Substitutions in a minibinder against serine acetyltransferase

The starting design was a 71-residue helical minibinder, modelled with its second and third helices against a surface made mostly of loops on Cohnella serine acetyltransferase. All structures were computed, and each substitution's effect was inferred from the predicted interface rather than measured.

Target sequence: MLRDDVKRLIGRRPRTLTILKHIVTDSGVLSIALLRLQSKLYNRKLYLPAKLIRMLNISLTGADFCLGCVIGKGLIIRHSNGIVVGGLSVIGENCTLLQQVTLGERDGDGSDHNHSNPIVGNGVTISAGAKLIGGIVVGDNAIIGANAVVLQDVPPNTVAVGIPARIIAKKSVTQSVEQVG

Starting design: SAWTPEQREWAEKVVAEAEKYKDEAPQKFLKLERLKSRQGAPYTISAFRFLARVLAEQLPDAEELKKIVDQ

Computed backbone of the complex, before any changes:
């Protein structure tokens, strides 16, 4: 899985040495490497080792991936500091996270815990400082704007911006190929 | 658009089989069940497929679940 993460980052399949170089030179890659190890330990019910890896990740990279979060392959972290991903969160494949991003529960909900963390689809970019709060669903290829506070579902191929976030149009793939067909 | 009838039927089979293992991965099962309940939101099917695959990979002894998920 880490190989797929680095492959997306550099645009070609990395050799093992290239992966090791990025781990020691890129805090985003180090953070993802620790996340992938934490997830393996958690899925084997080795909770204490998983907690230790989580604490190590916070200490070394500033990113906090709570136990139980599910994150698909091809993850890019541009800057790792201040990231918090709640343990009930799901992030799909080929997503990009920037610094100070929070996926968390809605305080005072009082309902089922599994509805309190976001579910993010594939190919989503979550820009610096964005806060995704509660059991919202973010559609594929959405862009979450910097410092947006997202409290509602975000349709695919749209942009969410502002506090509270509003949904605005994003150019469709059809429009980017307009006049060709 | 909403989930197709075929996607809904498939998802029902996935959840029914996964329920047999809910004590082994309770948080993933609950997430899967919640996504199925939101099938009116069309963009949730890709998240459901992803989570179902992840759950099936975590449960190597769940041969019938793997078979259903691979459909």
């Amino acid at each position: 899985m880490l190989r797929d993460d680095v492959k997306r980052l550099i645009g070609r399949r990395p050799r093992t040495l290239t992966i090791l170089k990025h781990i020691v030179t890129d805090s985003g890659v180090l953070s993802i490497a620790l996340l992938r190890l934490q997830s393996k330990l958690y899925n084997r019910k080795l909770y204490l080792p998983a907690k230790l890896i989580r604490m190590l990740n916070i200490s070394l990279t500033g990113a906090d991936f709570c136990l139980g979060c599910v994150i698909g392959k091809g993850l890019i972290i541009r800057h790792s500091n201040g990231i918090v991903v709640g343990g009930l969160s799901v992030i799909g494949e080929n997503c990009t996270l920037l610094q100070q991003v929070t996926l968390g529960e809605r305080d005072g909900d009082g309902s089922d815990h599994n509805h309190s963390n976001p579910i993010v689809g594939n190919g989503v970019t979550i820009s610096a400082g964005a806060k995704l709060i509660g059991g919202i669903v973010v559609g594929d290829n959405a862009i979450i704007g910097a410092n947006a506070v997202v409290l509602q579902d975000v349709p695919p191929n749209t942009v969410a911006v502002g506090i509270p976030a509003r949904i605005i149009a994003k150019k469709s793939v059809t429009q980017s190929v307009e006049q060709v067909g | 658009s909403a989930w197709t009838p075929e996607q809904r039927e498939w998802a029902e089979k996935v959840v029914a089989e996964a329920e047999k293992y809910k004590d082994e991965a309770p948080q993933k099962f609950l997430k899967l069940e919640r996504l199925k309940s939101r099938q009116g939101a069309p963009y949730t099917i890709s998240a459901f497929r992803f989570l179902a695959r992840v759950l099936a990979e975590q449960l190597p002894d769940a041969e019938e679940l793997k078979k259903i998920v691979d459909q």

From binder helix 2, Lys31 hydrogen-bonded to the target backbone at Gly68 and Gly87, Leu35 rested on target Ile119, and Arg38 formed a salt bridge with target Asp153. From helix 3, Tyr43 lay against target Pro155 and Pro156, while Phe50, Leu51 and Val54 gathered around target Val70. Each round altered the binder, working from the parent, the best design up to that point.

Round 1. Histidine went in place of Arg34 and lysine in place of Ser46. The old residues had hydrogen-bonded to target His115 and Asp140, respectively. The pair was predicted to impair binding, and the parent stayed. The variant could not be placed reliably on the target, so there were no contacts to explain the result.

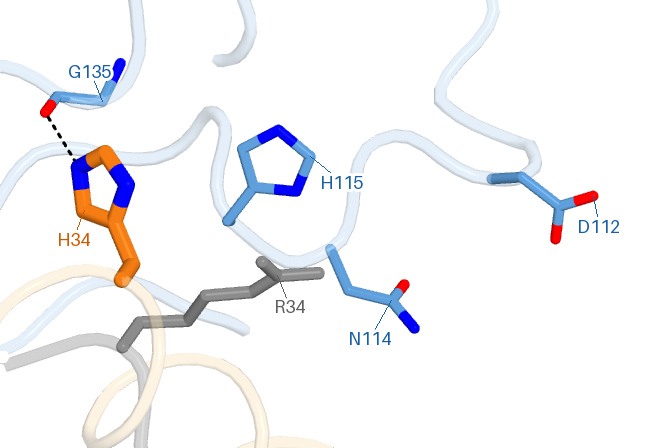
Histidine (orange) in place of binder Arg34 (gray), with target Asp112, Asn114, His115 and Gly135 (blue). Dashes in these pictures mark polar contacts in a single prediction; the text goes by what most predictions agree on, which may be fewer bonds.

Round 2. Tryptophan was tried in place of Tyr43, which had touched target Val137, Gly139, Pro155 and Pro156, with glutamine in place of Val54, which had touched target Val70. The variant was expected to be a stronger binder and became the parent. Trp43 kept those partners except Val137, Gln54 stayed on Val70, and the backbone of binder Asp23 gained a hydrogen bond to target Lys45. A broader ring may have suited the prolines, though this round did not separate the substitutions.

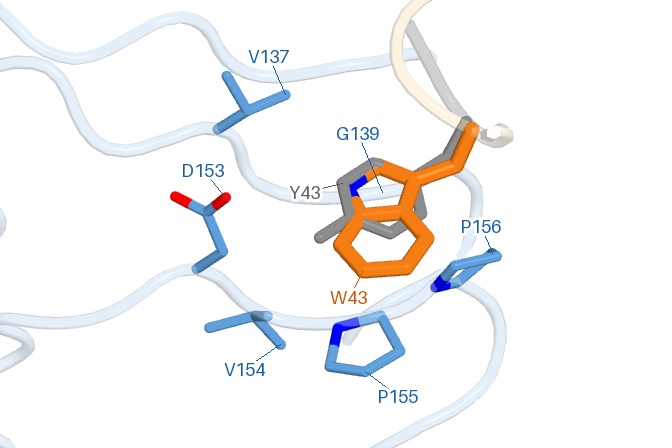
Tryptophan in place of binder Tyr43, with target Val137, Gly139, Pro155 and Pro156.

Round 3. Tyrosine went in place of Lys28 and asparagine in place of Ala47. The lysine had hydrogen-bonded to target Asn43 and leaned on Val70, while the alanine only grazed target Ile119. Together they were predicted to improve binding greatly, and both were carried forward. Tyr28 remained on target Val70, and Asn47 met target Val137 and hydrogen-bonded to the Val138 backbone. Binder Gln27 now engaged target Tyr42 and Asn43. Pairing an amide with exposed loop backbone plausibly contributed, but neither substitution could be credited alone.

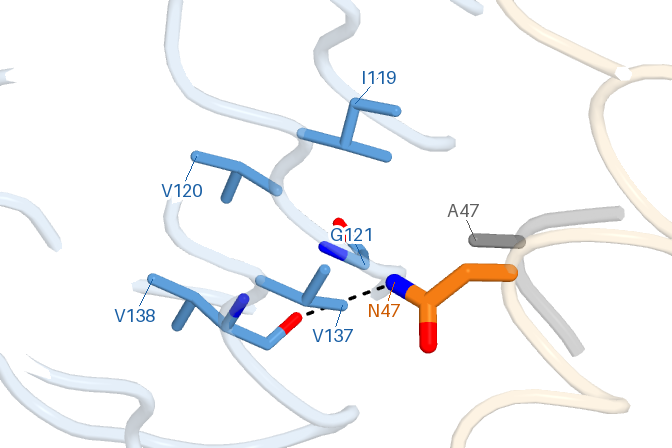
Asparagine in place of binder Ala47, with target Ile119, Val137 and Val138.

Round 4. Phenylalanine went in place of Arg34, which in this parent lay on target Ser116 and Ile119 and hydrogen-bonded to Ser116 and the Asn117 backbone. The substitution was expected to help and was kept. The ring rested against target Ser116, Ile119 and Gly135, suggesting that nonpolar cover was worth more here than the arginine's hydrogen bonds.

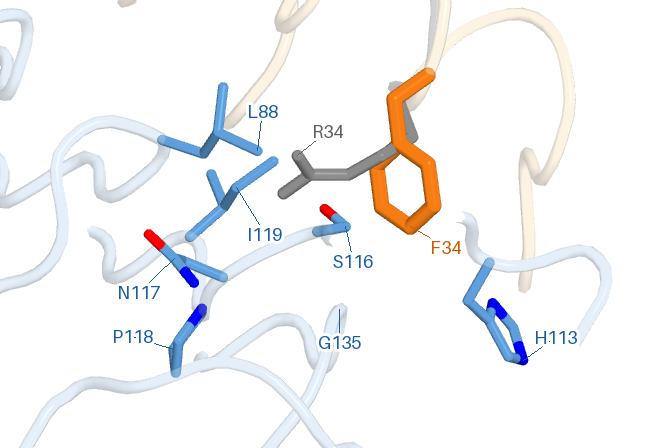
Phenylalanine in place of binder Arg34, with target Ser116, Asn117, Ile119 and Gly135.

Round 5. This round put tyrosine in place of Trp43 and histidine in place of Phe50. The tryptophan by now spanned target Val137 to Gly139 and Asp153 to Pro156, and the phenylalanine covered target Val90, Gly92 and Glu93. A much weaker binder was expected, so the parent stood. No dependable binding arrangement emerged. Reduced nonpolar surface at both sites was a possible cause, without contacts to confirm it.

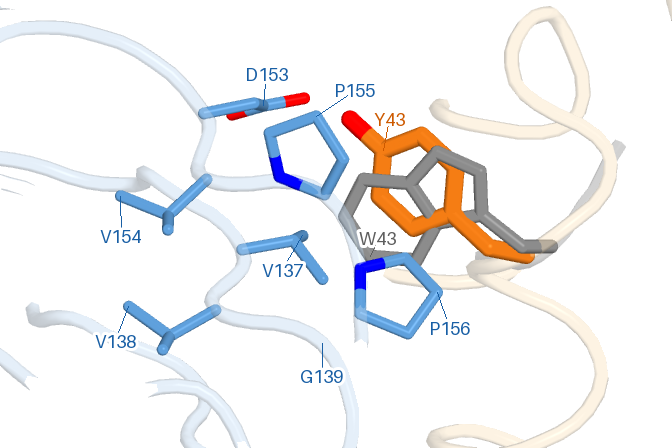
Tyrosine in place of binder Trp43, with target Val137 to Gly139 and Asp153 to Pro156.

Round 6. Methionine went in place of Leu51, which had sat on target Val70 and Val90, and leucine in place of Gln58, which had touched target Asn43. The combination was expected to hurt and was dropped. Both new residues kept the same partners, so their contacts explained little, although binder Gln27 lost its hydrogen bond to target Asn43.

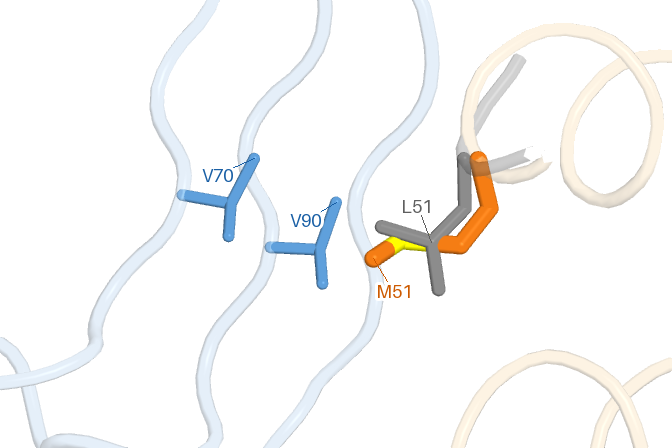
Methionine in place of binder Leu51, with target Val70 and Val90.

Round 7. Isoleucine was tried in place of both Glu24 and Phe34. The glutamate had only brushed target Asn43 and Lys45, whereas the ring covered target Ser116, Ile119 and Gly135. This was predicted to impair binding, and neither substitution was kept. Ile24 scarcely reached target Lys45, and Ile34 only skimmed Ser116 and Ile119. The hydrogen bond from binder Asp23 to target Lys45 also disappeared. The shorter, branched side chain may have lacked the ring's reach, though either substitution could have been responsible.

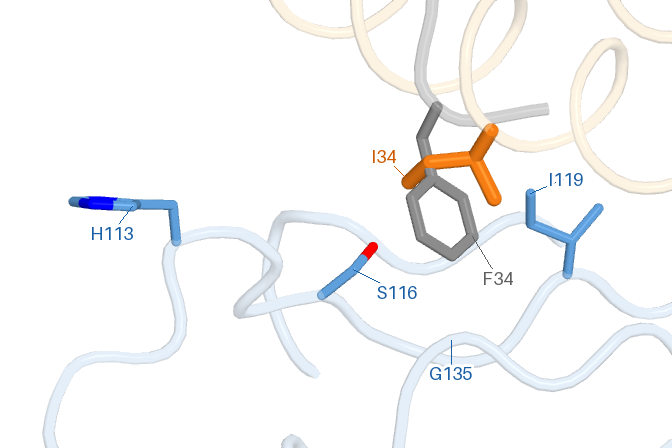
Isoleucine in place of binder Phe34, with target His113, Ser116, Ile119 and Gly135.

Round 8. Glycine went in place of Trp43, which had bridged the target's Val137 and Pro155 loops, and methionine in place of Phe50, which had covered target Val90, Gly92 and Glu93. The variant was expected to be a far weaker binder and was set aside. Gly43 made only glancing contact with target Asp140 and Pro156, and Met50 retained just Gly92. Removing both rings probably left the two patches poorly covered.

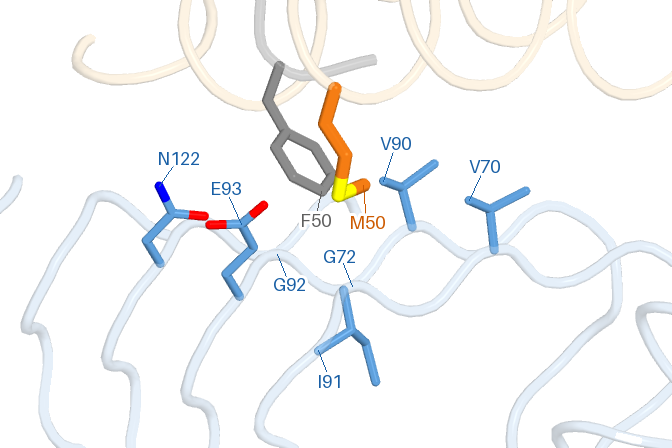
Methionine in place of binder Phe50, with target Val90, Gly92 and Glu93.

Round 9. The sole substitution was tyrosine in place of Trp43, which had touched target Val137 to Gly139 and Asp153 to Pro156. It was predicted to impair binding severely, and tryptophan stayed. Tyrosine reached target Val137, Gly139, Pro155 and Pro156 but missed Val138, Asp153 and Val154. Binder Arg38 and Asn47 also lost contact with target Val137. An aromatic ring alone seemed insufficient, with the larger indole needed to span both loops fully.

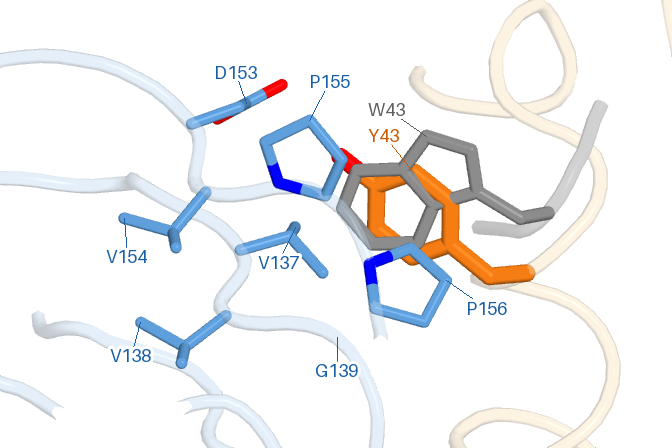
Tyrosine in place of binder Trp43, with target Val138, Asp153, Val154 and their neighbours.

Round 10. Histidine went in place of Phe34, the ring over target Ser116, Ile119 and Gly135. It was expected to hurt, and the parent was retained. His34 touched target Ile119 and Gly135 and hydrogen-bonded to the latter's backbone, but lost Ser116. The added bond apparently did not make up for a smaller, more polar ring.

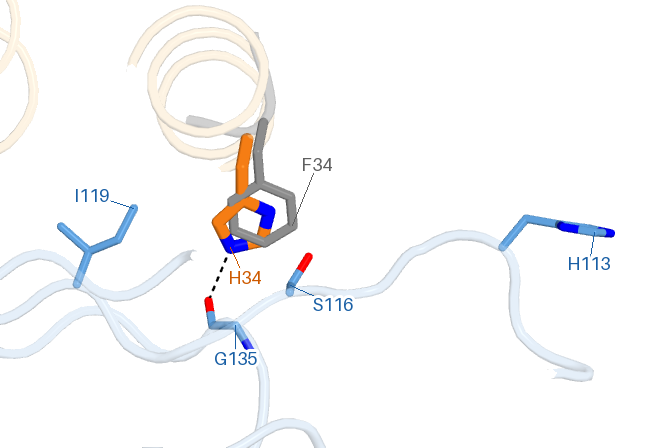
Histidine in place of binder Phe34, with target His113, Ser116, Ile119 and Gly135.

Round 11. Tyrosine went in place of Gln27 and phenylalanine in place of Lys31. The glutamine had touched target Tyr42, Gly68 and Val70 and hydrogen-bonded to Asn43. The lysine had crossed target Val70, Leu88 and Val90 and bonded to the Gly68 and Gly87 backbone. A much weaker binder was expected, and both substitutions were discarded. Tyr27 touched only target Leu88, Phe31 touched Leu88 and Val90, and binder Leu51 and Gln54 came off target Val70. The rings likely could not compensate for the lost hydrogen bonds and looser packing.

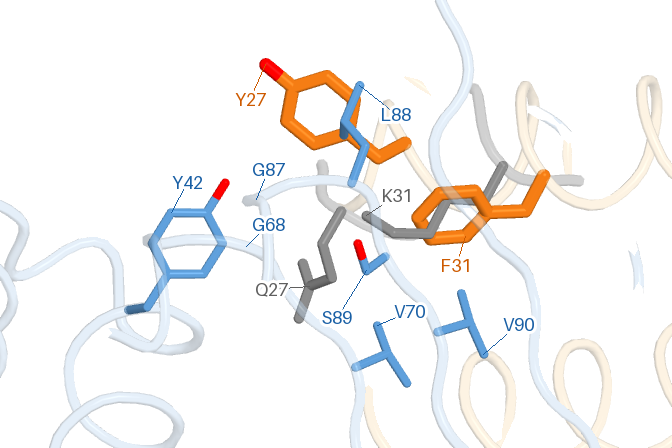
Phenylalanine in place of binder Lys31 and tyrosine in place of Gln27, with target Tyr42, Gly68, Val70, Gly87, Leu88 and Val90.

Round 12. Glutamate was tried in place of Asp23, whose backbone had bonded to target Lys45, with isoleucine in place of Phe50, which had lain on target Val90, Gly92 and Glu93. The pair was predicted to impair binding and was not kept. Glu23 preserved the backbone bond, while Ile50 shifted to target Gly121 and Asn122, and binder Glu57 came close to target Glu93. The vacated patch and the neighbouring negative charges may both have mattered.

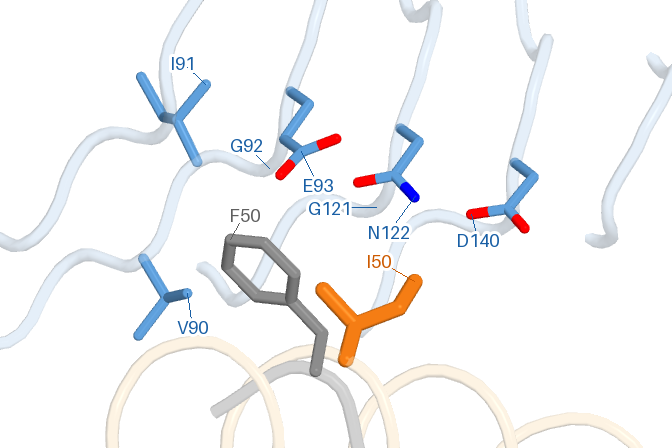
Isoleucine in place of binder Phe50, with target Val90, Gly92, Glu93, Gly121 and Asn122.

Round 13. Glutamine went in place of Lys31, which had bonded to the target backbone at Gly68 and Gly87. Predicted binding was about the same, so the parent stayed. Gln31 hydrogen-bonded to target Ser116 and the backbone of Leu88 and Asn117, and touched Leu88 and Ile119. One set of polar contacts seemed to have been traded for another of similar worth.

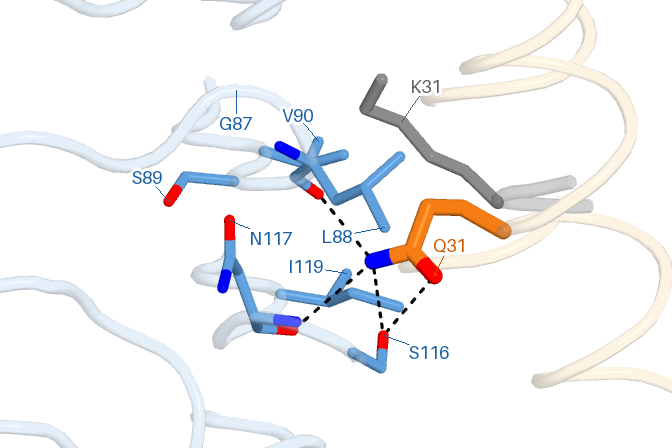
Glutamine in place of binder Lys31, with target Gly87, Leu88, Ser116, Asn117 and Ile119.

Round 14. Threonine went in place of Phe50, the ring over target Val90, Gly92 and Glu93. This was expected to hurt, and phenylalanine was retained. Thr50 hydrogen-bonded to target Asn122 but left the ring's patch, and binder Glu57 again approached target Glu93. A small polar residue probably could not replace a flat face lying against a glycine-containing loop.

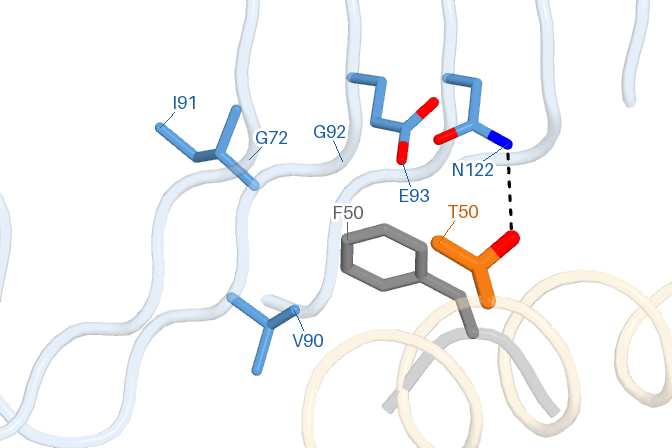
Threonine in place of binder Phe50, with target Val90, Gly92, Glu93 and Asn122.

Round 15. Glycine went in place of Asn47, which had touched target Val137 and bonded to the Val138 backbone, and isoleucine in place of Phe50, which had covered target Val90, Gly92 and Glu93. The pair was predicted to impair binding greatly, and the parent stood. The variant's position on the target was too uncertain to assign contacts. The larger setback than in round 12 hinted at a cost from losing the amide or from glycine loosening the helix.

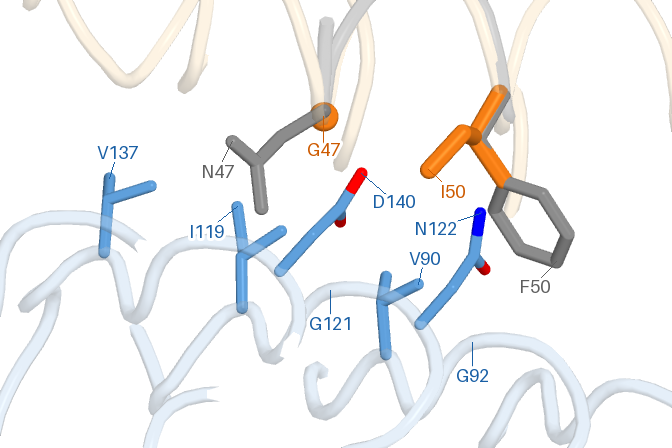
Isoleucine in place of binder Phe50 and glycine in place of Asn47, laid onto the parent's pose, with target Val90, Gly92, Ile119 and Val137.

The best design overall came from round 4 and was expected to be a much stronger binder than the start. It carried the new residues Tyr28, Phe34, Trp43, Asn47 and Gln54.

Final design: SAWTPEQREWAEKVVAEAEKYKDEAPQYFLKLEFLKSRQGAPWTISNFRFLARQLAEQLPDAEELKKIVDQ

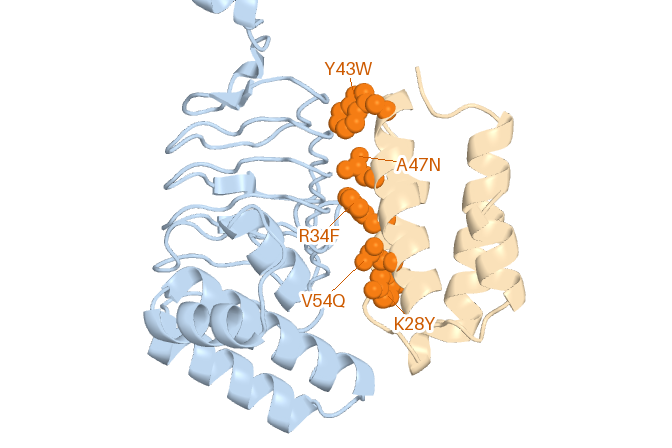
The final complex, with the target pale blue, the binder pale orange and the side chains that differ from the start as orange spheres.

The predictions favored broad aromatic side chains on three target patches: binder Trp43 across the Val137 and Pro155 loops, Phe34 over Ser116, Ile119 and Gly135, and Phe50 over Val90, Gly92 and Glu93. Single substitutions supported each. Between these rings, they favored polar side chains able to reach target backbone, namely lysine or glutamine at binder position 31 and asparagine at 47, although Asn47, like Tyr28 and Gln54, was never tested alone. The modelled interface also included binder Leu51 on target Val70 and Val90, Gln27 bonded to target Asn43, and Arg38 paired with target Asp153. The predictions argued against shrinking any of the three rings, even in exchange for a hydrogen bond, and against replacing the polar pair at binder positions 27 and 31 with aromatics.